Student: The binder, a nanobody, covers a patch of strands and loops on a bacterial PDZ domain-containing protein, where hydrophobic side chains lie among polar and charged ones.

The target is: MAIPASTVTRLAEELITRGHVRRGYLGVGFHPARLPATLVRSLGIAGEVGLVVVNLQPDGPAARAGLLLGDMLVTVEGTPVRDSGDVQALLGPERVGRPVRASIIRAGTLAEVMITVGERPQPGR

The starting binder is: QVQLVESGGGVVQAGGSLRLSCAASGSFSRIILMAWYRQAPGNVRRLVAAIEAGGGRTNYEDSVRGRFTISRDNAENTVSLQMNSLKPEDTAIYYCNVLYEGRSGKYADISWGQGTQVTVSS

Predicted starting complex, target first:
Amino acid sequence: MAIPASTVTRLAEELITRGHVRRGYLGVGFHPARLPATLVRSLGIAGEVGLVVVNLQPDGPAARAGLLLGDMLVTVEGTPVRDSGDVQALLGPERVGRPVRASIIRAGTLAEVMITVGERPQPGR
Amino acid sequence: QVQLVESGGGVVQAGGSLRLSCAASGSFSRIILMAWYRQAPGNVRRLVAAIEAGGGRTNYEDSVRGRFTISRDNAENTVSLQMNSLKPEDTAIYYCNVLYEGRSGKYADISWGQGTQVTVSS
């Protein structure tokens, strides 16, 4: 998979300015799971897979925003997500400190959660 | 498909204890997460406690932390919820929930139990 030229430019600017590339952090572990067909139909969801919250950092960004274990993430900023890589790709350095809109399924109903993106800790420094 | 069989609900006085149990059976390669949810009258269903099967990591809703203990018997594919120091606000239908991988699937699937009533009287 080729990296777009605009992405390369943004990464270089981060390295020149800060000495590292900041990465967005939600404080959450995901596992991909199938959406039940009846739920997809009743909620009008385009995808067939969502990301179940299987781990949640206490007092992390997602926990503060009200995400719970067992919640199923389906979109971030309106973009469908199918794995943790999709989520991380939507959390570039420009998102750090800013809210993102997450659409979730909680116990069979659709809800929205606004998560203020944290900064992923850098090892050693 | 995984079937869940719940037991242990009932009526108890405030300050009492109950132990809920849920056994998973059927065709699966592994269980990823087991959890208890509850739904009080007029409210949405909410997570009570969850346990990750592989690492034994647990998480609790704040209102039950220190009073409830979730545990799992890996050999029996059973999750239990020990509920101590029960309060009237713990009155709800309690549902077992499991996230599991099928024998040939890339993606996990979700199953729910039928629910068991817990009633805490003063």
């Amino acid at each position: 998979m080729a990296i777009p030229a605009s992405t390369v430019t943004r990464l270089a600017e981060e390295l020149i300015t800060r000495g590292h590339v900041r990465r967005g952090y939600l404080g959450v572990g995901f596992h991909p799971a199938r959406l039940p067909a009846t739920l997809v139909r009743s909620l009008g969801i385009a995808g067939e897979v969502g990301l179940v919250v299987v781990n949640l950092q206490p007092d992390g960004p997602a926990a503060r925003a009200g995400l719970l274990l067992g919640d199923m993430l389906v979109t971030v900023e309106g973009t469908p997500v199918r794995d943790s890589g999709d989520v991380q790709a939507l959390l570039g350095p420009e998102r750090v400190g800013r809210p993102v809109r997450a659409s979730i399924i909680r116990a069979g109903t659709l809800a929205e959660v606004m998560i203020t993106v944290g900064e992923r800790p850098q090892p050693g420094r | 498909q995984v079937q869940l069989v719940e037991s242990g609900g009932g009526v108890v006085q405030a300050g009492g204890s109950l132990r809920l149990s849920c056994a998973a059976s059927g065709s699966f390669s592994r269980i990823i997460l087991m959890a208890w949810y509850r739904q009080a009258p007029g409210n949405v269903r909410r997570l009570v406690a969850a346990i990750e099967a592989g690492g034994g990591r647990t998480n609790y809703e704040d209102s039950v932390r220190g009073r409830f203990t979730i545990s799992r018997d890996n050999a029996e594919n059973t999750v239990s919820l020990q509920m101590n120091s029960l309060k009237p606000e713990d009155t709800a239908i309690y549902y077992c929930n499991v996230l599991y991988e099928g024998r040939s699937g890339k993606y996990a699937d979700i199953s729910w139990g039928q629910g068991t009533q817990v009633t805490v009287s003063s």

Tutor: Every structure and binding outcome here is a computed prediction, with no experimental measurement behind it. Numbering runs sequentially along each chain, and all mutations are in the binder.

Student: In CDR3, Tyr107 rests against target Pro32, Arg34 and Val49 and hydrogen-bonds to target Arg82, while Ile110 grazes target Met72. True or false: Tyr107 to Arg with Ile110 to Thr leaves predicted binding about equal?

Tutor: False; it is far worse, with no reliable placement on the target. Arginine may be repelled by the target's arginines, though either mutation could be responsible.

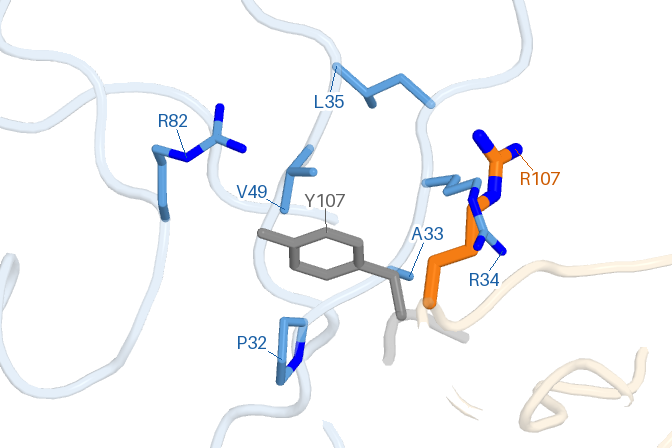
Tyr107 to Arg, old side chain gray and new orange, with target residues including Pro32, Arg34, Val49 and Arg82 in blue. Here and below, any dashes link polar atoms that lie close in one sampled model; the text goes by what most predictions agree on, which may be fewer bonds.

Student: Arg30 in CDR1 brushes target His31, and Asn59 in CDR2 lies against target Leu69. Does Arg30 to Lys with Asn59 to Leu make a stronger or weaker binder?

Tutor: Weaker, by prediction. Its position is uncertain, so the contacts cannot say why.

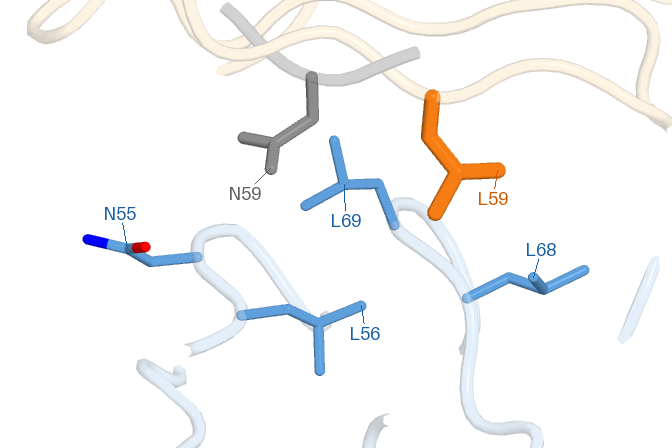
Asn59 to Leu, with target Asn55, Leu56, Leu68 and Leu69.

Student: Does Tyr107 to Glu alone, replacing the ring beside target Arg34 and Arg82, improve binding, or is it a liability?

Tutor: It's a large predicted liability, leaving no dependable binding arrangement. A complementary charge apparently cannot replace the ring's packing.

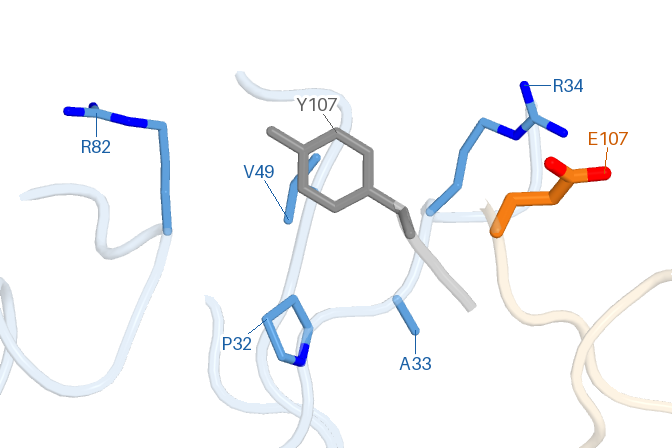
Tyr107 to Glu, with target Pro32, Arg34, Val49 and Arg82.

Student: Glu101 in CDR3 touches and hydrogen-bonds to target His31. Might Glu101 to Asn with Tyr107 to Asp bind more poorly?

Tutor: Yes, far poorer binding is expected, with no settled fit. Aspartate probably covers little of the surface that tyrosine does.

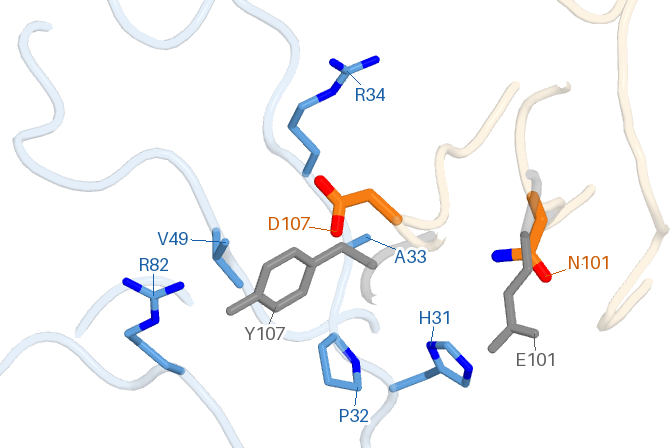
Glu101 to Asn and Tyr107 to Asp, with target His31, Arg34 and Val49.

Student: At those same contacts, does binding get worse or better with Glu101 to Leu and Tyr107 to Asp?

Tutor: Far worse, the prediction says, again without a clear placement. Both mutants lose the tyrosine, so neither isolates the role of Glu101.

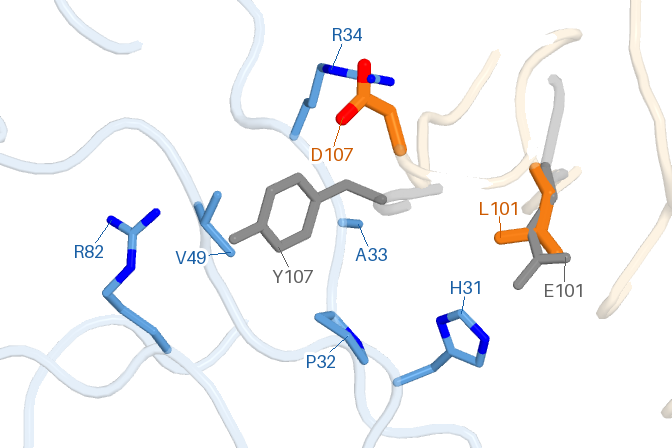
Glu101 to Leu and Tyr107 to Asp, with target His31, Arg34 and Val49.

Student: Arg57 in CDR2 hydrogen-bonds to target Asn55. Ala108 in CDR3 touches target Ala33 and forms backbone-to-backbone hydrogen bonds with target Pro32 and Arg34. Is it true that Arg57 to Thr with Ala108 to Leu changes binding little?

Tutor: No; predicted binding is far worse, and the arrangement is unresolved. Leucine may crowd the backbone pairing, although the threonine could also matter.

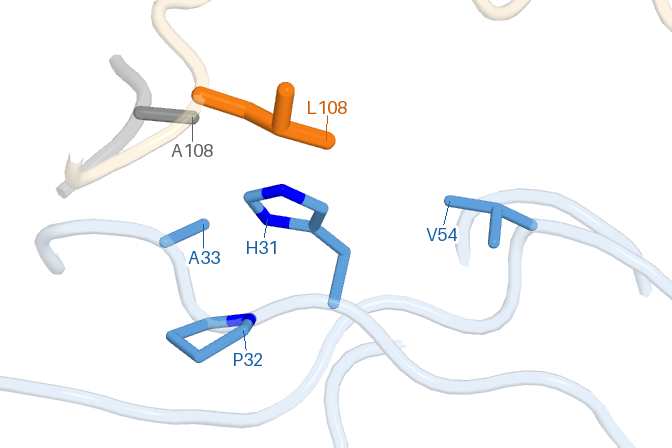
Ala108 to Leu, with target His31, Pro32, Ala33 and Val54.

Student: Lys106, next to the tyrosine in CDR3, has no lasting target contact. Is Lys106 to Trp with Tyr107 to Trp stronger or weaker?

Tutor: Much weaker, as modelled, with no trustworthy fit. Two bulky rings may be more than this loop can accommodate.

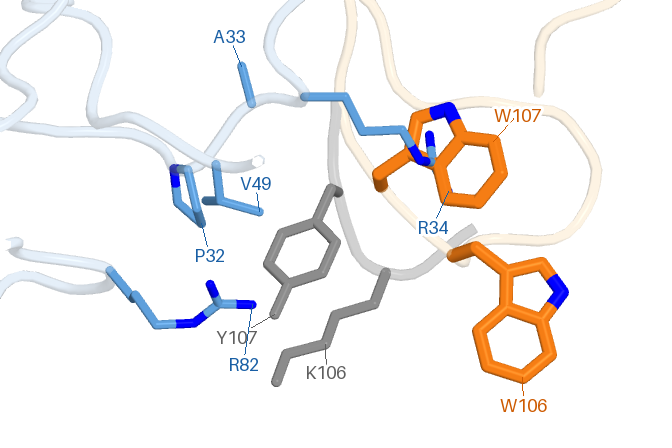
Lys106 to Trp and Tyr107 to Trp, with target Pro32, Arg34, Val49 and Arg82.

Student: Ala108 to Gly removes the methyl group touching target Ala33. Improvement or liability?

Tutor: A predicted improvement, making this the best design so far. The Ala33 contact goes, the backbone bonds stay, and the binder's framework Leu47 now meets target Leu68. Glycine's small size and flexibility may let the backbones pair more comfortably.

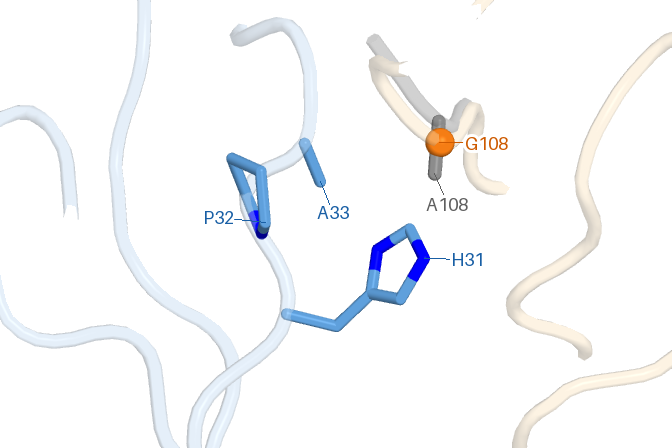
Ala108 to Gly, with target His31, Pro32 and Ala33.

Student: With Gly108 carried forward, Asn59 contacts target Leu68 and Leu69 and hydrogen-bonds to the latter's backbone, while Lys106 skims target His31 and Pro32. Might Asn59 to Arg with Lys106 to His bind more poorly?

Tutor: Yes, poorer binding is expected. His106 settles against target Pro32, but Arg59 keeps only the packing against target Leu69, and Arg57 loses a contact with target Pro58. Losing asparagine's hydrogen bond plausibly contributes.

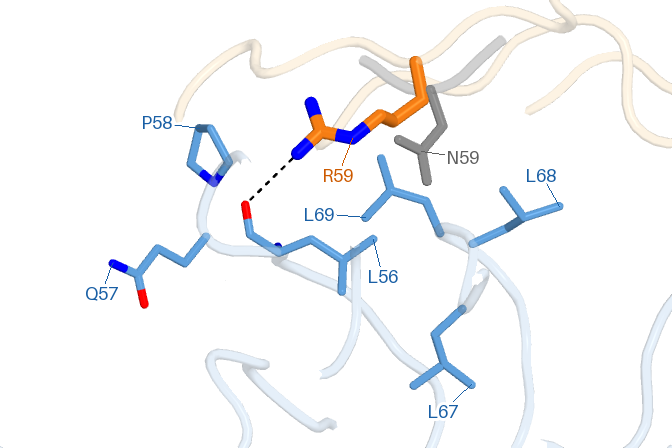
Asn59 to Arg, with target Pro58, Leu68 and Leu69.

Student: Asp109 in CDR3 forms a salt bridge with target Arg34. Is binding worse or better with Asp109 to Gly plus Asn59 to Ile, beside the target leucines?

Tutor: Far worse, by prediction, with no reliable arrangement. Isoleucine's side chain cannot hydrogen-bond and glycine cannot form a salt bridge, but their effects are not separated.

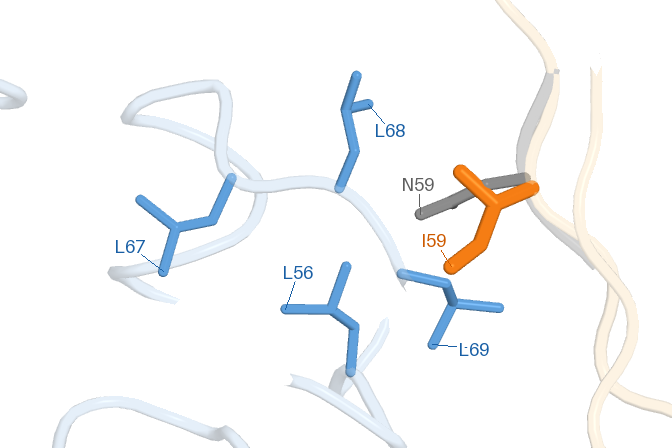
Asn59 to Ile, with target Leu56, Leu67, Leu68 and Leu69.

Student: Ala50 in CDR2 touches target Leu69, and Gly108 pairs with the target backbone. True or false: Ala50 to Pro with Gly108 to Arg about matches the best design so far?

Tutor: False; computed binding is far worse and the placement uncertain. Arginine may obstruct the pairing, and proline may distort the binder's own strand.

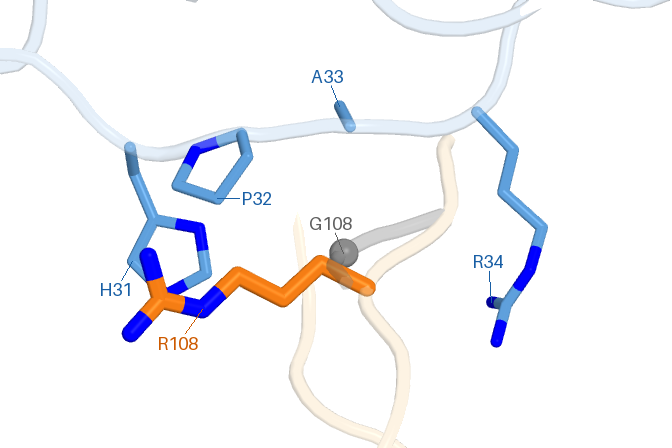
Gly108 to Arg, with target His31, Pro32, Ala33 and Arg34.

Student: Arg30 only brushes target His31. Is the Arg30 to Ser mutant stronger or weaker?

Tutor: It is predicted to be much weaker. The binder sits differently, and Ser30 makes no persistent contact. So light an original contact doesn't explain the loss.

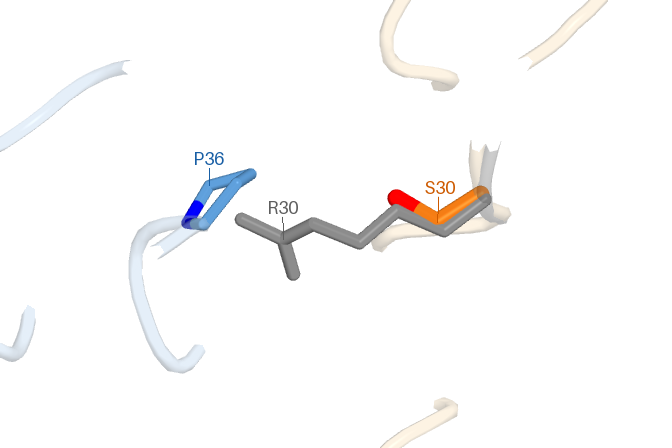
Arg30 to Ser, with the binders overlaid and target Pro36 drawn.

Student: Tyr107 lies against target Pro32, Arg34 and Val49, and Asp109 bridges to that arginine. Does Tyr107 to His with Asp109 to Tyr help or hurt?

Tutor: It hurts predicted binding. His107 keeps target Arg34 and Val49 but loses Pro32, and Tyr109 leans on target Arg34 without a salt bridge. The smaller ring at 107 may cover this patch less well.

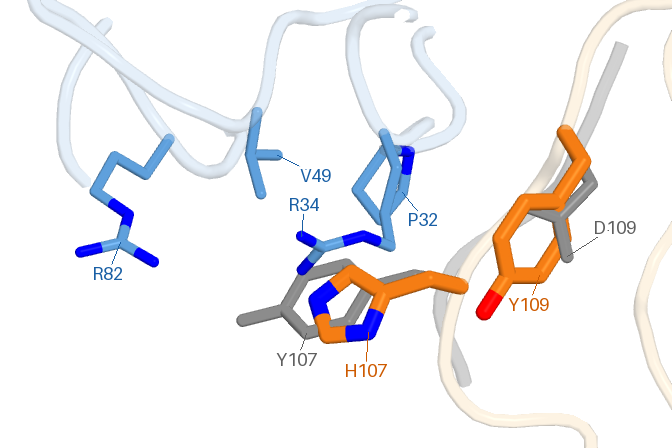
Tyr107 to His and Asp109 to Tyr, with target Pro32, Arg34, Val49 and Arg82.

Student: Asn59 to Ser shortens the residue against the target leucines, and Lys106 to Glu reverses a charge near target His31 and Pro32. Might the pair bind more poorly?

Tutor: Yes, far poorer binding is expected. The binder shifts, with Ser59 hydrogen-bonding to target His31 and Glu106 finding no stable partner. Serine may be too short to preserve asparagine's contacts, though the charge reversal could contribute.

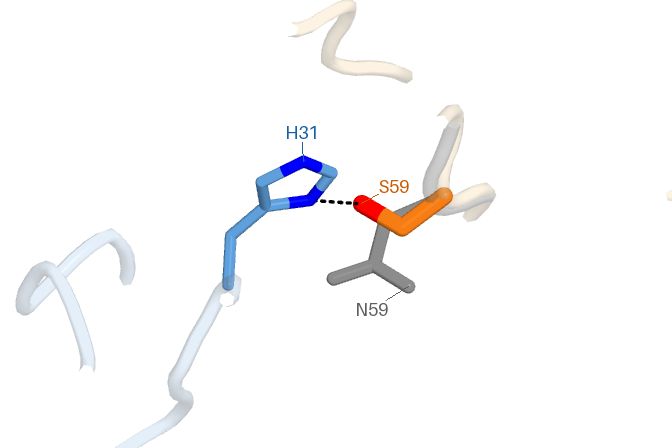
Asn59 to Ser, with the binders overlaid and target His31 drawn.

Student: Arg57 currently touches target Pro58 and hydrogen-bonds to target Asn55 and the Leu56 backbone. Ile110 just reaches target Val52 and Met72. Does binding get worse or better with Arg57 to Lys and Ile110 to Phe?

Tutor: Better, the prediction says, so both join Gly108 in the best design so far. Lys57 rests against target Asn55 without the hydrogen bonds, and Phe110 presses on target Val52. The ring may fill this hydrophobic patch better, but neither mutation is tested alone.

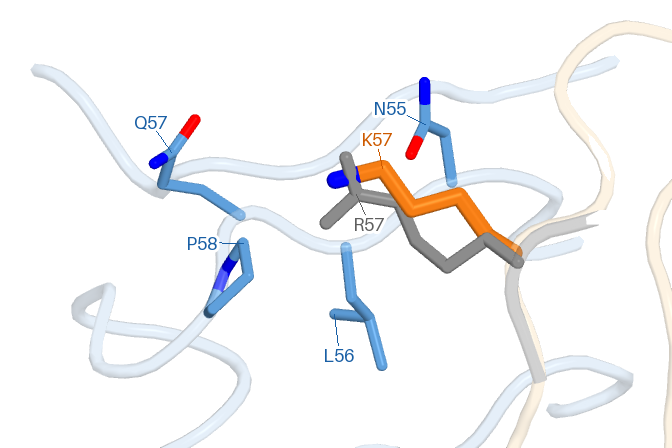
Arg57 to Lys, with target Asn55, Leu56, Gln57 and Pro58.

Student: In this new background, Tyr107 still covers target Pro32, Arg34 and Val49. True or false: Tyr107 to Glu leaves binding about equal?

Tutor: False; it is predicted to be far worse. The binder is repositioned and Glu107 holds no consistent contact, again suggesting that the ring is an anchor.

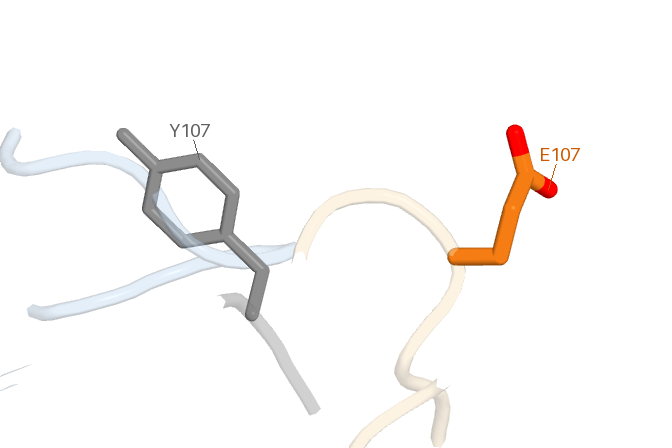
Tyr107 to Glu, with the binders overlaid and no target residue drawn.

Student: Lys57 touches target Asn55, and Asp109 retains its salt bridge to target Arg34. Is Lys57 to Ser with Asp109 to Glu stronger or weaker?

Tutor: Stronger, as modelled, and both mutations are kept. Ser57 still touches target Asn55, while Glu109 has no lasting contact. The contacts don't explain the gain.

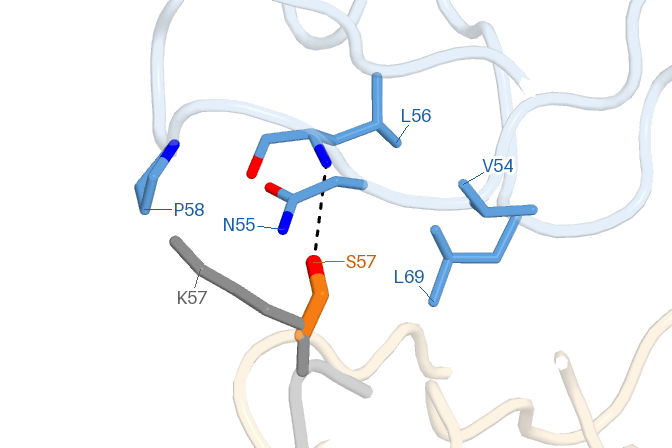
Lys57 to Ser, with target Val54, Asn55, Leu56, Pro58 and Leu69.

Student: Which design is best overall?

Tutor: That one, which differs from the start by Arg57 to Ser, Ala108 to Gly, Asp109 to Glu and Ile110 to Phe. It is predicted to bind far better than the starting binder, with a confidently modelled interface.

Its sequence is: QVQLVESGGGVVQAGGSLRLSCAASGSFSRIILMAWYRQAPGNVRRLVAAIEAGGGSTNYEDSVRGRFTISRDNAENTVSLQMNSLKPEDTAIYYCNVLYEGRSGKYGEFSWGQGTQVTVSS

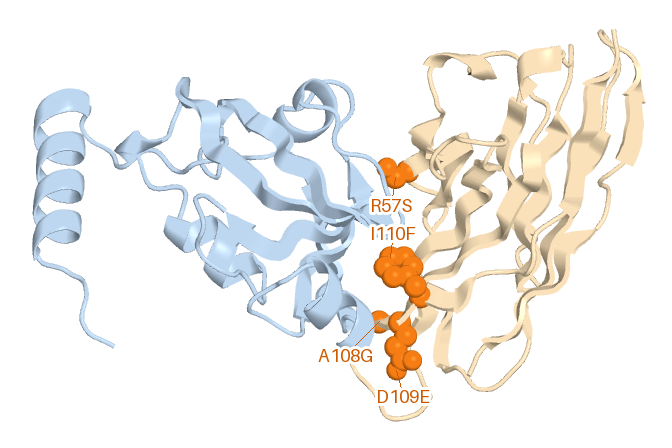
The final complex, target pale blue and binder pale orange, with side chains that differ from the start as orange spheres.

Student: What does this target want from a binder?

Tutor: The predictions favor a CDR3 lying along the target strand from His31 to Arg34, with tyrosine at 107 covering target Pro32, Ala33, Arg34 and Val49, and glycine at 108 pairing backbones. Glu101 keeps its hydrogen bond to target His31.

They also favor hydrophobic cover nearby: Leu99 and Phe110 on target Val52, Phe110 also on target Met72, and Leu33, Leu47 and Ala50 around target Leu68 and Leu69, where Asn59 adds a hydrogen bond to the backbone. A small polar residue serves at 57, and the salt bridge from 109 appears dispensable.

They argue most directly against glutamate at 107 and serine at 30. With less certainty, because those mutations come in pairs, they also disfavor other replacements for Tyr107, bulk at 108 and giving up Asn59.